# Designing a minibinder against a RES domain-containing protein

Target, a RES domain-containing protein from Pseudomonadota: MSGHRVDGLSGAGAKITGGRWNSPGRAVLYCSSSIALAALETIVHLSQGTLPLDRFLVRVTIPDRLWRARETLTLAAAPVAWDALPASPASRRYGDEWLDQSRSAVLEIPSIVVPEEYNVLVNPNHARALEVTATVMRPWCYDLRLH

Starting minibinder, 74 residues: DDEMKASVLGILYFLLQQRKNRGDSIEEIERFVKEFRAQFERTMKGYNPEKIKRILEALEELGEEFLKELRASQ

Backbone model:
């Protein structure tokens, strides 16, 4: 029926080319706990004074049983330099280990933008990931006042 | 610039892995790629048509590459 919904804008797809939490060649789906957080995550990766273009909203639905089985990396437990700019090996190593060991289908990790909140990763190669859905919902246009 | 393309390719790749792990046949995966491309085209109707056309082509290419690798692993 319903499940736990997480949302993404640009960057929500599997990061085959690598990201903060995974090396290139390791597929993973990056999401945020809310549309608002996903929007902020996208904006901060651009030069100040520019709005992201060519974005769309993706909704990912995670069945409740799978959500309850998630791993959570709390801010207090995060490896040193997890929030480095540019991304450091510490966060990448953590994510790579989580993926390689198939510890869970879903991983919550701290947001560098709002550390009290979580971004959500989904491992497509986890046995239970078959239950996760991802749907492109619509084009996303930022409000110009965010400029 | 290429962010939308990279993102939707990543989503398709995620869903293709899901279908492979579920045991879908080559034919079922081929149909899924066509359906995904059609749905993406409908969802993004009116948005920068030339960019969407290029993305649809990239999605088709990803599907073909995925199936080639899948056949080779059989």
């Amino acid at each position: 029926m319903s499940g736990h919904r997480v949302d993404g804008l640009s960057g929500a797809g599997a990061k085959i080319t690598g990201g903060r939490w995974n090396s290139p060649g390791r597929a993973v789906l990056y999401c945020s706990s809310s549309i608002a957080l996903a929007a902020l995550e996208t904006i901060v990766h651009l030069s100040q004074g520019t709005l992201p273009l060519d974005r769309f909203l993706v909704r990912v639905t995670i069945p409740d049983r799978l959500w309850r089985a998630r791993e959570t990396l709390t801010l207090a437990a995060a490896p040193v330099a997890w929030d480095a700019l540019p991304a450091s090996p510490a966060s990448r190593r953590y994510g790579d280990e989580w993926l390689d060991q198939s510890r869970s289908a879903v991983l919550e990790i701290p947001s560098i933008v709002v550390p009290e909140e979580y971004n959500v990763l989904v491992n497509p190669n986890h046995a239970r990931a078959l239950e996760v859905t991802a749907t492109v919902m619509r084009p996303w246009c930022y409000d110009l006042r965010l400029h | 610039d290429d962010e939308m393309k990279a993102s939707v390719l990543g989503i398709l790749y995620f869903l293709l892995q899901q279908r492979k792990n579920r045991g879908d046949s080559i034919e079922e995966i081929e149909r899924f790629v066509k359906e995904f491309r059609a749905q993406f085209e409908r969802t993004m109707k009116g948005y920068n048509p030339e960019k969407i056309k290029r993305i649809l082509e990239a999605l088709e290419e990803l599907g073909e590459e995925f199936l080639k690798e899948l056949r080779a692993s059989q």

The site is a largely hydrophobic surface built around the target's strand residues Leu29, Phe56, Val58 and Val136. Target Asp54 and Arg55 form a charged edge, while Ala129 and Val132 offer backbone groups for hydrogen bonding at the other end. The binder lays its first helix across this surface, supported by its second helix, the following loop and the start of its third.

All structures and binding effects described here are computed, not measured. Each variant is made from and compared with the reference, the best design so far.

## 1. Positions 4 and 8

Mutating methionine 4 to phenylalanine and valine 8 to proline lowers predicted affinity. Both original residues touch target Phe56, and Met4 also meets target Asp54 and Arg55. The variant cannot be placed reliably. Proline probably disturbs the first helix, though its effect is not isolated.

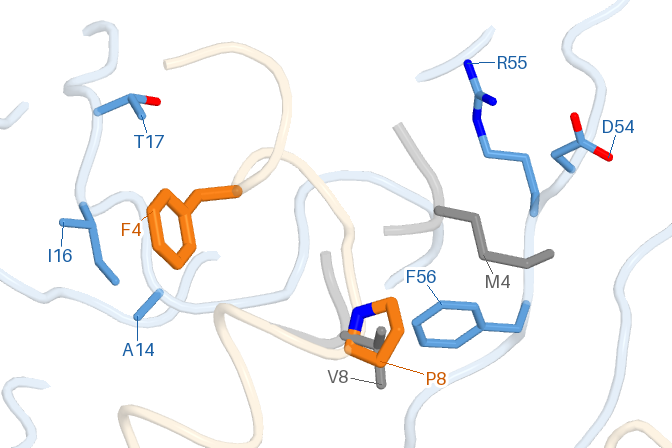
Methionine 4 to phenylalanine and valine 8 to proline, overlaid on the reference pose, with old side chains gray, new ones orange and target residues, including Asp54, Arg55 and Phe56, blue. These views use one predicted model apiece and draw its polar contacts as dashes; the text counts only contacts that most of the models share.

## 2. Positions 11 and 40

Isoleucine 11 to phenylalanine with phenylalanine 40 to leucine is predicted to be severely damaging. Binder Ile11 sits against target Phe56 and Val58, and binder Phe40 against target Phe56 and Val136. No dependable pose emerges, suggesting that this patch needs the right shape as well as hydrophobicity.

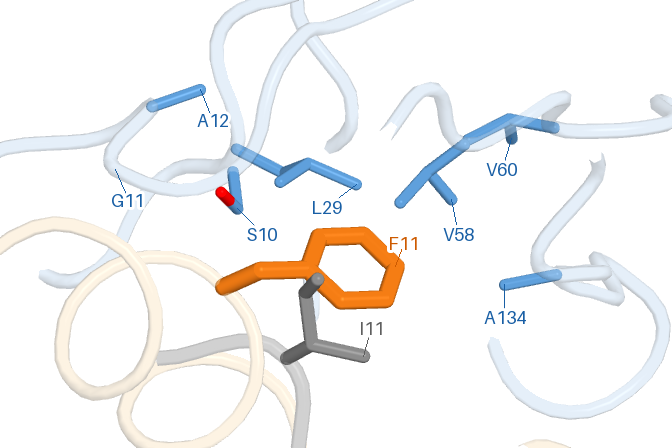
Isoleucine 11 to phenylalanine, with target Leu29, Val58 and Ala134.

## 3. Positions 22 and 47

Arginine 22 to methionine plus tyrosine 47 to threonine is inferior by the score. In the reference, Arg22 leans on target Leu130, and the loop residue Tyr47 hydrogen bonds to the backbone and side chain of target Asp54. Threonine may be too short to do likewise, but the variant's placement is uncertain.

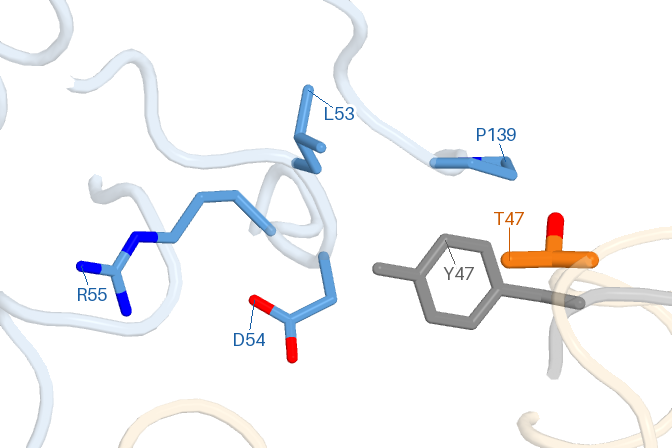
Tyrosine 47 to threonine, with target Asp54 and Pro139.

## 4. Positions 3 and 15

Glutamate 3 to threonine and leucine 15 to isoleucine are together predicted to destabilize the complex. Binder Glu3 lies against target Arg55, while Leu15 only grazes target Ala134. Both replacements are beta-branched and might weaken the first helix, although there is no reliable pose to check.

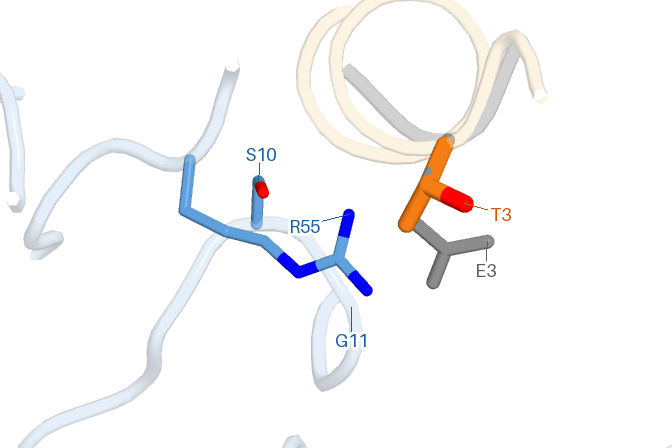
Glutamate 3 to threonine, with target Ser10, Gly11 and Arg55.

## 5. Positions 7 and 18

With serine 7 to glycine and glutamine 18 to alanine, predicted affinity is higher, and this variant becomes the reference. Binder Ser7 touches target Ser10 and Phe56 and hydrogen bonds to the target's Gly11 backbone, whereas glycine only brushes the surface. Ala18 gives up glutamine's hydrogen bonds to the backbone of target Ala129 and Val132 and rests on Leu130.

Meanwhile, binder Met4 gains a hydrogen bond from its backbone to that of target Asp54. Removing the serine side chain may let the helix settle closer, but neither mutation can be credited alone.

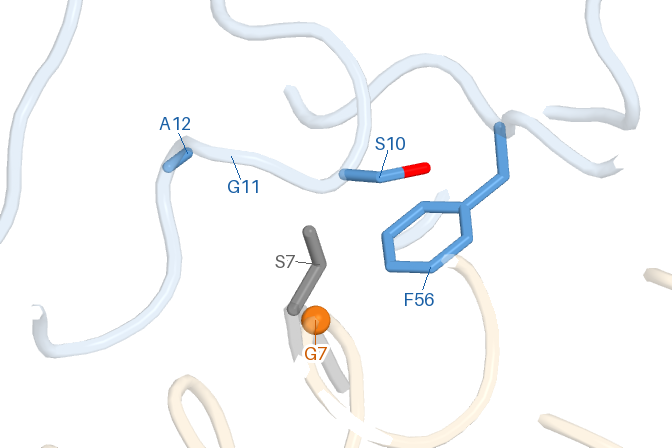
Serine 7 to glycine, with target Ser10, Gly11 and Phe56.

## 6. Positions 1 and 11

Aspartate 1 to glutamate with isoleucine 11 to phenylalanine gives much lower predicted affinity and no trustworthy pose. Binder Asp1 has no stable target contact, so suspicion falls on position 11. As in variant 2, an aromatic ring may be too bulky for the space beside target Phe56 and Val58.

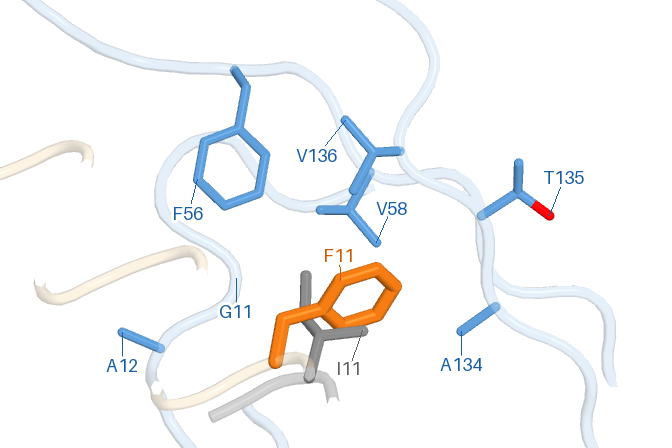
Isoleucine 11 to phenylalanine, with target Phe56, Val58 and Val136.

## 7. Positions 8 and 43

Changing valine 8 to tryptophan and threonine 43 to methionine is predicted to destabilize the complex greatly. Binder Val8 meets target Phe56, and Thr43, on the second helix, meets target Val136 and Met137. Enlarging both plausibly crowds the interface, though the resulting arrangement is unresolved.

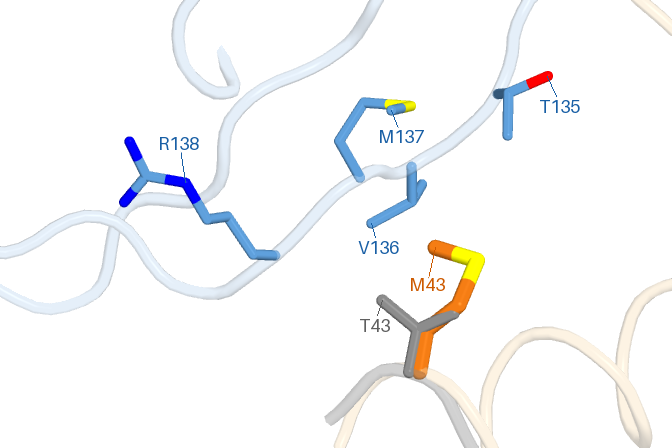
Threonine 43 to methionine, overlaid on the reference pose, with target Val136, Met137 and Arg138.

## 8. Positions 3 and 4

Glutamate 3 to leucine with methionine 4 to leucine is far inferior by the score. The binder shifts: Leu3 meets target Lys15 and His45 instead of Arg55, and Leu4 skims target Ser10 and Ala14, abandoning methionine's contacts with Asp54 through Phe56.

Binder Ile11 loses target Phe56, and binder Tyr47 loses its hydrogen bond to target Asp54. New contacts, including binder Gln17 with target Pro124, apparently do not compensate.

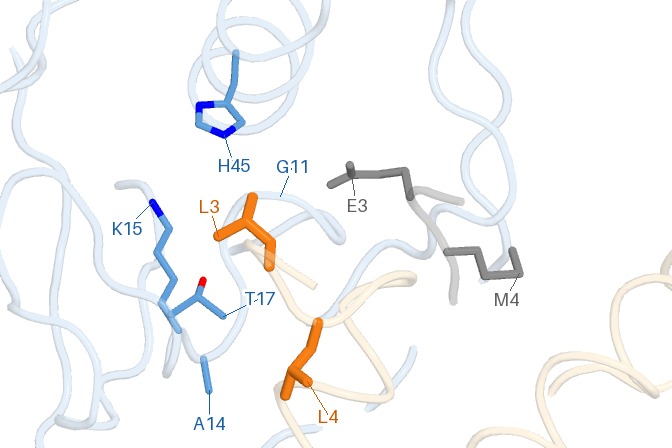
Methionine 4 to leucine and glutamate 3 to leucine, with the reference overlaid on the variant's pose near target Ala14, Lys15 and His45.

## 9. Positions 4 and 40

Methionine 4 to tyrosine plus phenylalanine 40 to glutamine is predicted to be damaging. The pose moves again, with Tyr4 against target Gly11 and Lys15, and binder Val8 and Ile11 both parting from target Phe56. Polar Gln40 keeps little of phenylalanine's contact with target Val136. Together with variant 8, this suggests that Met4 helps hold the first helix in register.

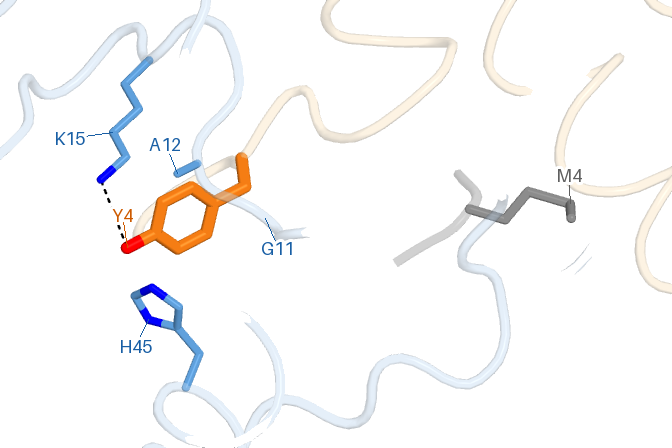
Methionine 4 to tyrosine, with the reference overlaid on the variant's pose near target Gly11 and Lys15.

## 10. Positions 18 and 43

Alanine 18 to asparagine with threonine 43 to alanine is predicted to be highly advantageous, and both mutations join Gly7 in the new reference. Asn18 keeps the contact with target Leu130 and restores hydrogen bonds to the backbone of Ala129 and Val132. An amide suits exposed backbone because it can both donate and accept.

Ala43 still touches target Val136 but releases Met137. Binder Leu15 now reaches target Thr133, and binder Met44 reaches target Arg138, perhaps because the smaller alanine permits a closer fit. Some contacts disappear, including the hydrogen bond from binder Asn21 to target Pro124. Each mutation's share of the gain is unknown.

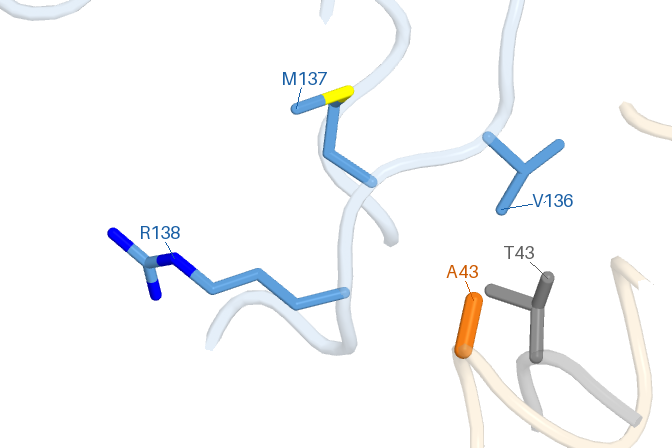
Threonine 43 to alanine, with target Val136, Met137 and Arg138.

## 11. Positions 7 and 18

After mutation of glycine 7 to isoleucine and asparagine 18 to tyrosine, predicted affinity is far lower, and the binder finds no convincing placement. Isoleucine adds bulk where glycine just clears target Phe56, and tyrosine replaces the amide that bonds to target Ala129 and Val132. Either could unseat the helix.

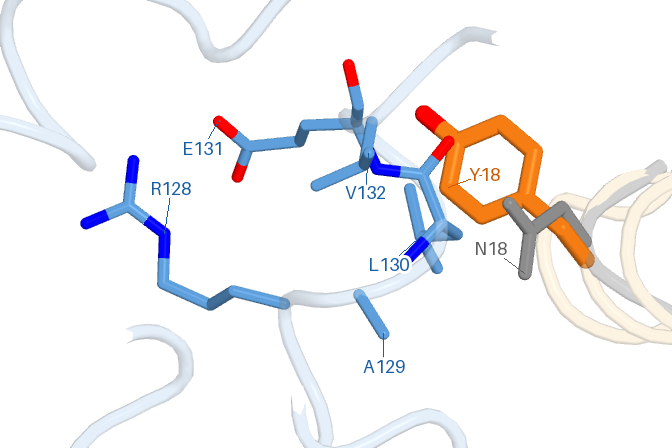
Asparagine 18 to tyrosine, overlaid on the reference pose, with target Ala129, Leu130 and Val132.

## 12. Positions 4 and 18

Methionine 4 to phenylalanine and asparagine 18 to glutamate are predicted to destabilize the complex strongly. Without a dependable pose, the reasons are inferred. A rigid ring may not follow methionine's path along target Asp54, Arg55 and Phe56, and charged glutamate cannot donate a hydrogen bond to a backbone carbonyl.

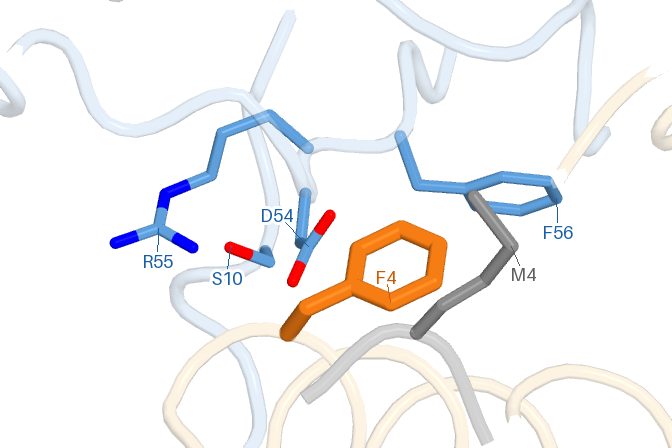
Methionine 4 to phenylalanine, with target Asp54, Arg55 and Phe56.

## 13. Positions 3 and 51

Glutamate 3 to lysine with lysine 51 to tyrosine is predicted to be very damaging. The first puts a positive charge where the reference meets target Arg55, and the second removes the third helix's salt bridge to target Asp54. Poorer charge matching is a likely cause, though the variant's pose is uncertain.

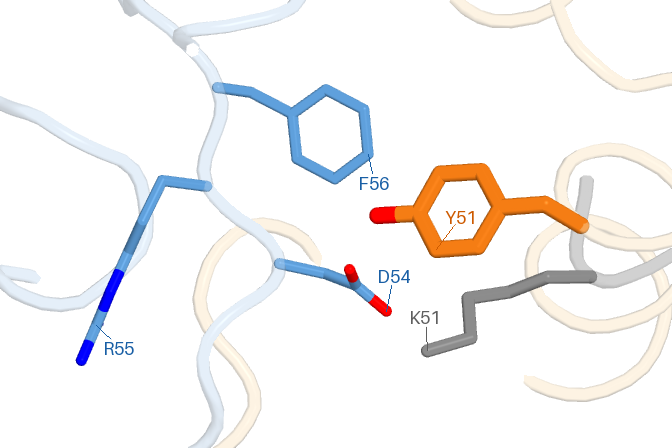
Lysine 51 to tyrosine, with target Asp54, Arg55 and Phe56.

## 14. Positions 18 and 39

Asparagine 18 to serine plus glutamine 39 to histidine lowers predicted affinity. Binder His39 preserves glutamine's hydrogen bond to the backbone of target Val136. Ser18, however, only grazes target Pro124, Ala129 and Leu130, and binder Leu15 loses target Thr133. Serine seems too short to make asparagine's hydrogen bonds.

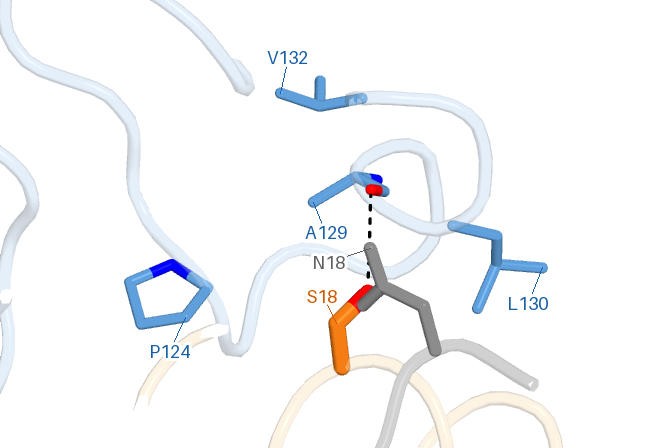
Asparagine 18 to serine, with target Pro124, Ala129, Leu130 and Val132.

## 15. Positions 3 and 11

Glutamate 3 to aspartate with isoleucine 11 to leucine is greatly inferior by the score. Asp3 gains a salt bridge to target Arg55, but Leu11 loses target Phe56 and keeps only Val58. Binder Leu15 and Met44 also part from target Thr133 and Arg138, respectively. Isoleucine's particular branching may matter more than the added charge pair.

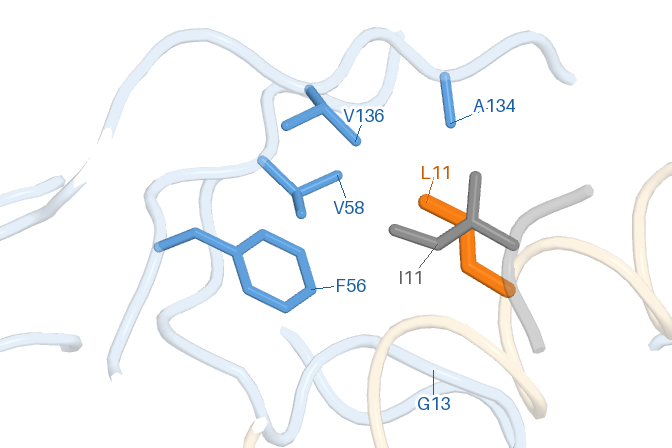
Isoleucine 11 to leucine, with target Phe56 and Val58.

## 16. Positions 22 and 39

Mutating arginine 22 to tyrosine and glutamine 39 to isoleucine makes predicted affinity much lower. Isoleucine's side chain cannot hydrogen bond to target Val136, and tyrosine may fit against target Leu130 less readily than flexible arginine. The modelled placement is too uncertain to confirm either idea.

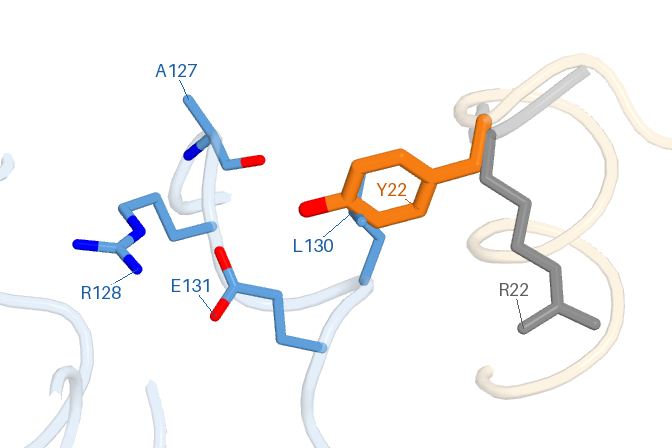
Arginine 22 to tyrosine, overlaid on the reference pose, with target Arg128, Leu130 and Glu131.

## 17. Positions 18 and 51

Asparagine 18 to glutamine with lysine 51 to glutamate is predicted to destabilize the complex severely. Gln18 retains the contacts with target Ala129, Leu130 and Val132, whereas Glu51 loses the salt bridge and all steady contact with the target. Repulsion from target Asp54 is the likelier cause. The longer amide may also contribute, since binder Leu15 and Met44 again lose target Thr133 and Arg138.

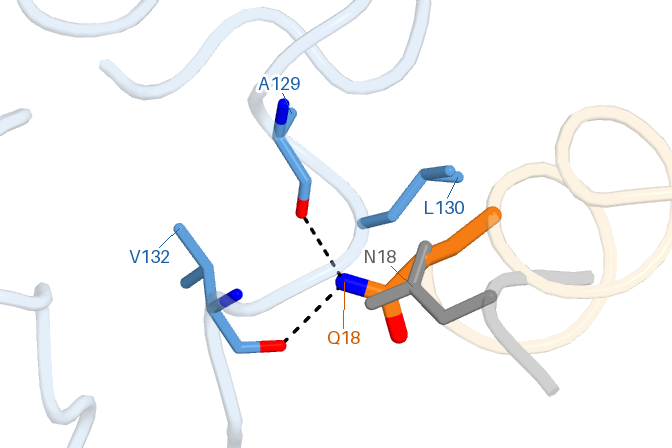
Asparagine 18 to glutamine, with target Ala129, Leu130 and Val132.

## The resulting design

The best design overall is variant 10: DDEMKAGVLGILYFLLQNRKNRGDSIEEIERFVKEFRAQFERAMKGYNPEKIKRILEALEELGEEFLKELRASQ

It differs from the start by serine 7 to glycine, glutamine 18 to asparagine and threonine 43 to alanine. Its predicted affinity is far higher, and its interface is modelled with confidence.

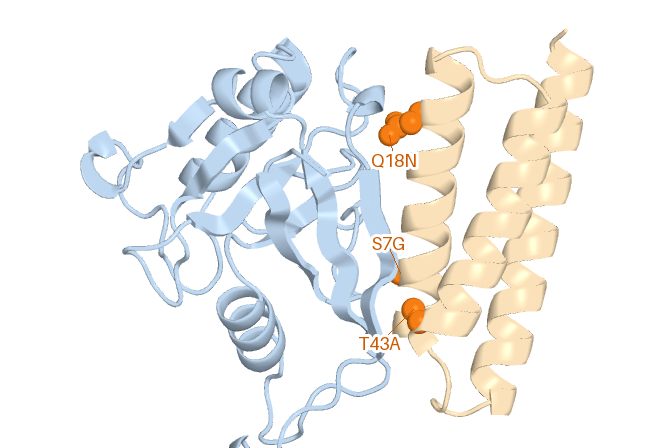
The whole final complex, with the target pale blue, the binder pale orange and side chains that differ from the start as orange spheres.

## What this target wants from a binder

Because the mutations come in pairs, preferences at single positions are inferences. At the center, the predictions favor closely fitted hydrophobic side chains: binder Met4, Val8, Ile11 and Met44 around target Phe56, binder Phe40 on target Val136, and the unvaried binder Phe14 against target Leu29, Pro124 and Val132. They also favor small residues at binder positions 7 and 43.

Around this center, they favor an amide at binder position 18, preferably asparagine, for the backbone of target Ala129 and Val132, with binder Arg22 resting on target Leu130. Binder position 39 appears to need a hydrogen-bonding side chain for the backbone of target Val136. At the charged edge, binder Tyr47 and Lys51 suit target Asp54, and binder Glu3 suits target Arg55.

The predictions argue against proline within the first helix, aromatic rings at binder positions 4, 8, 11 and 18, added bulk at 7 and 43, and charge reversal at 3 or 51. Even leucine in place of Met4 or Ile11 appears only in variants with much lower predicted affinity.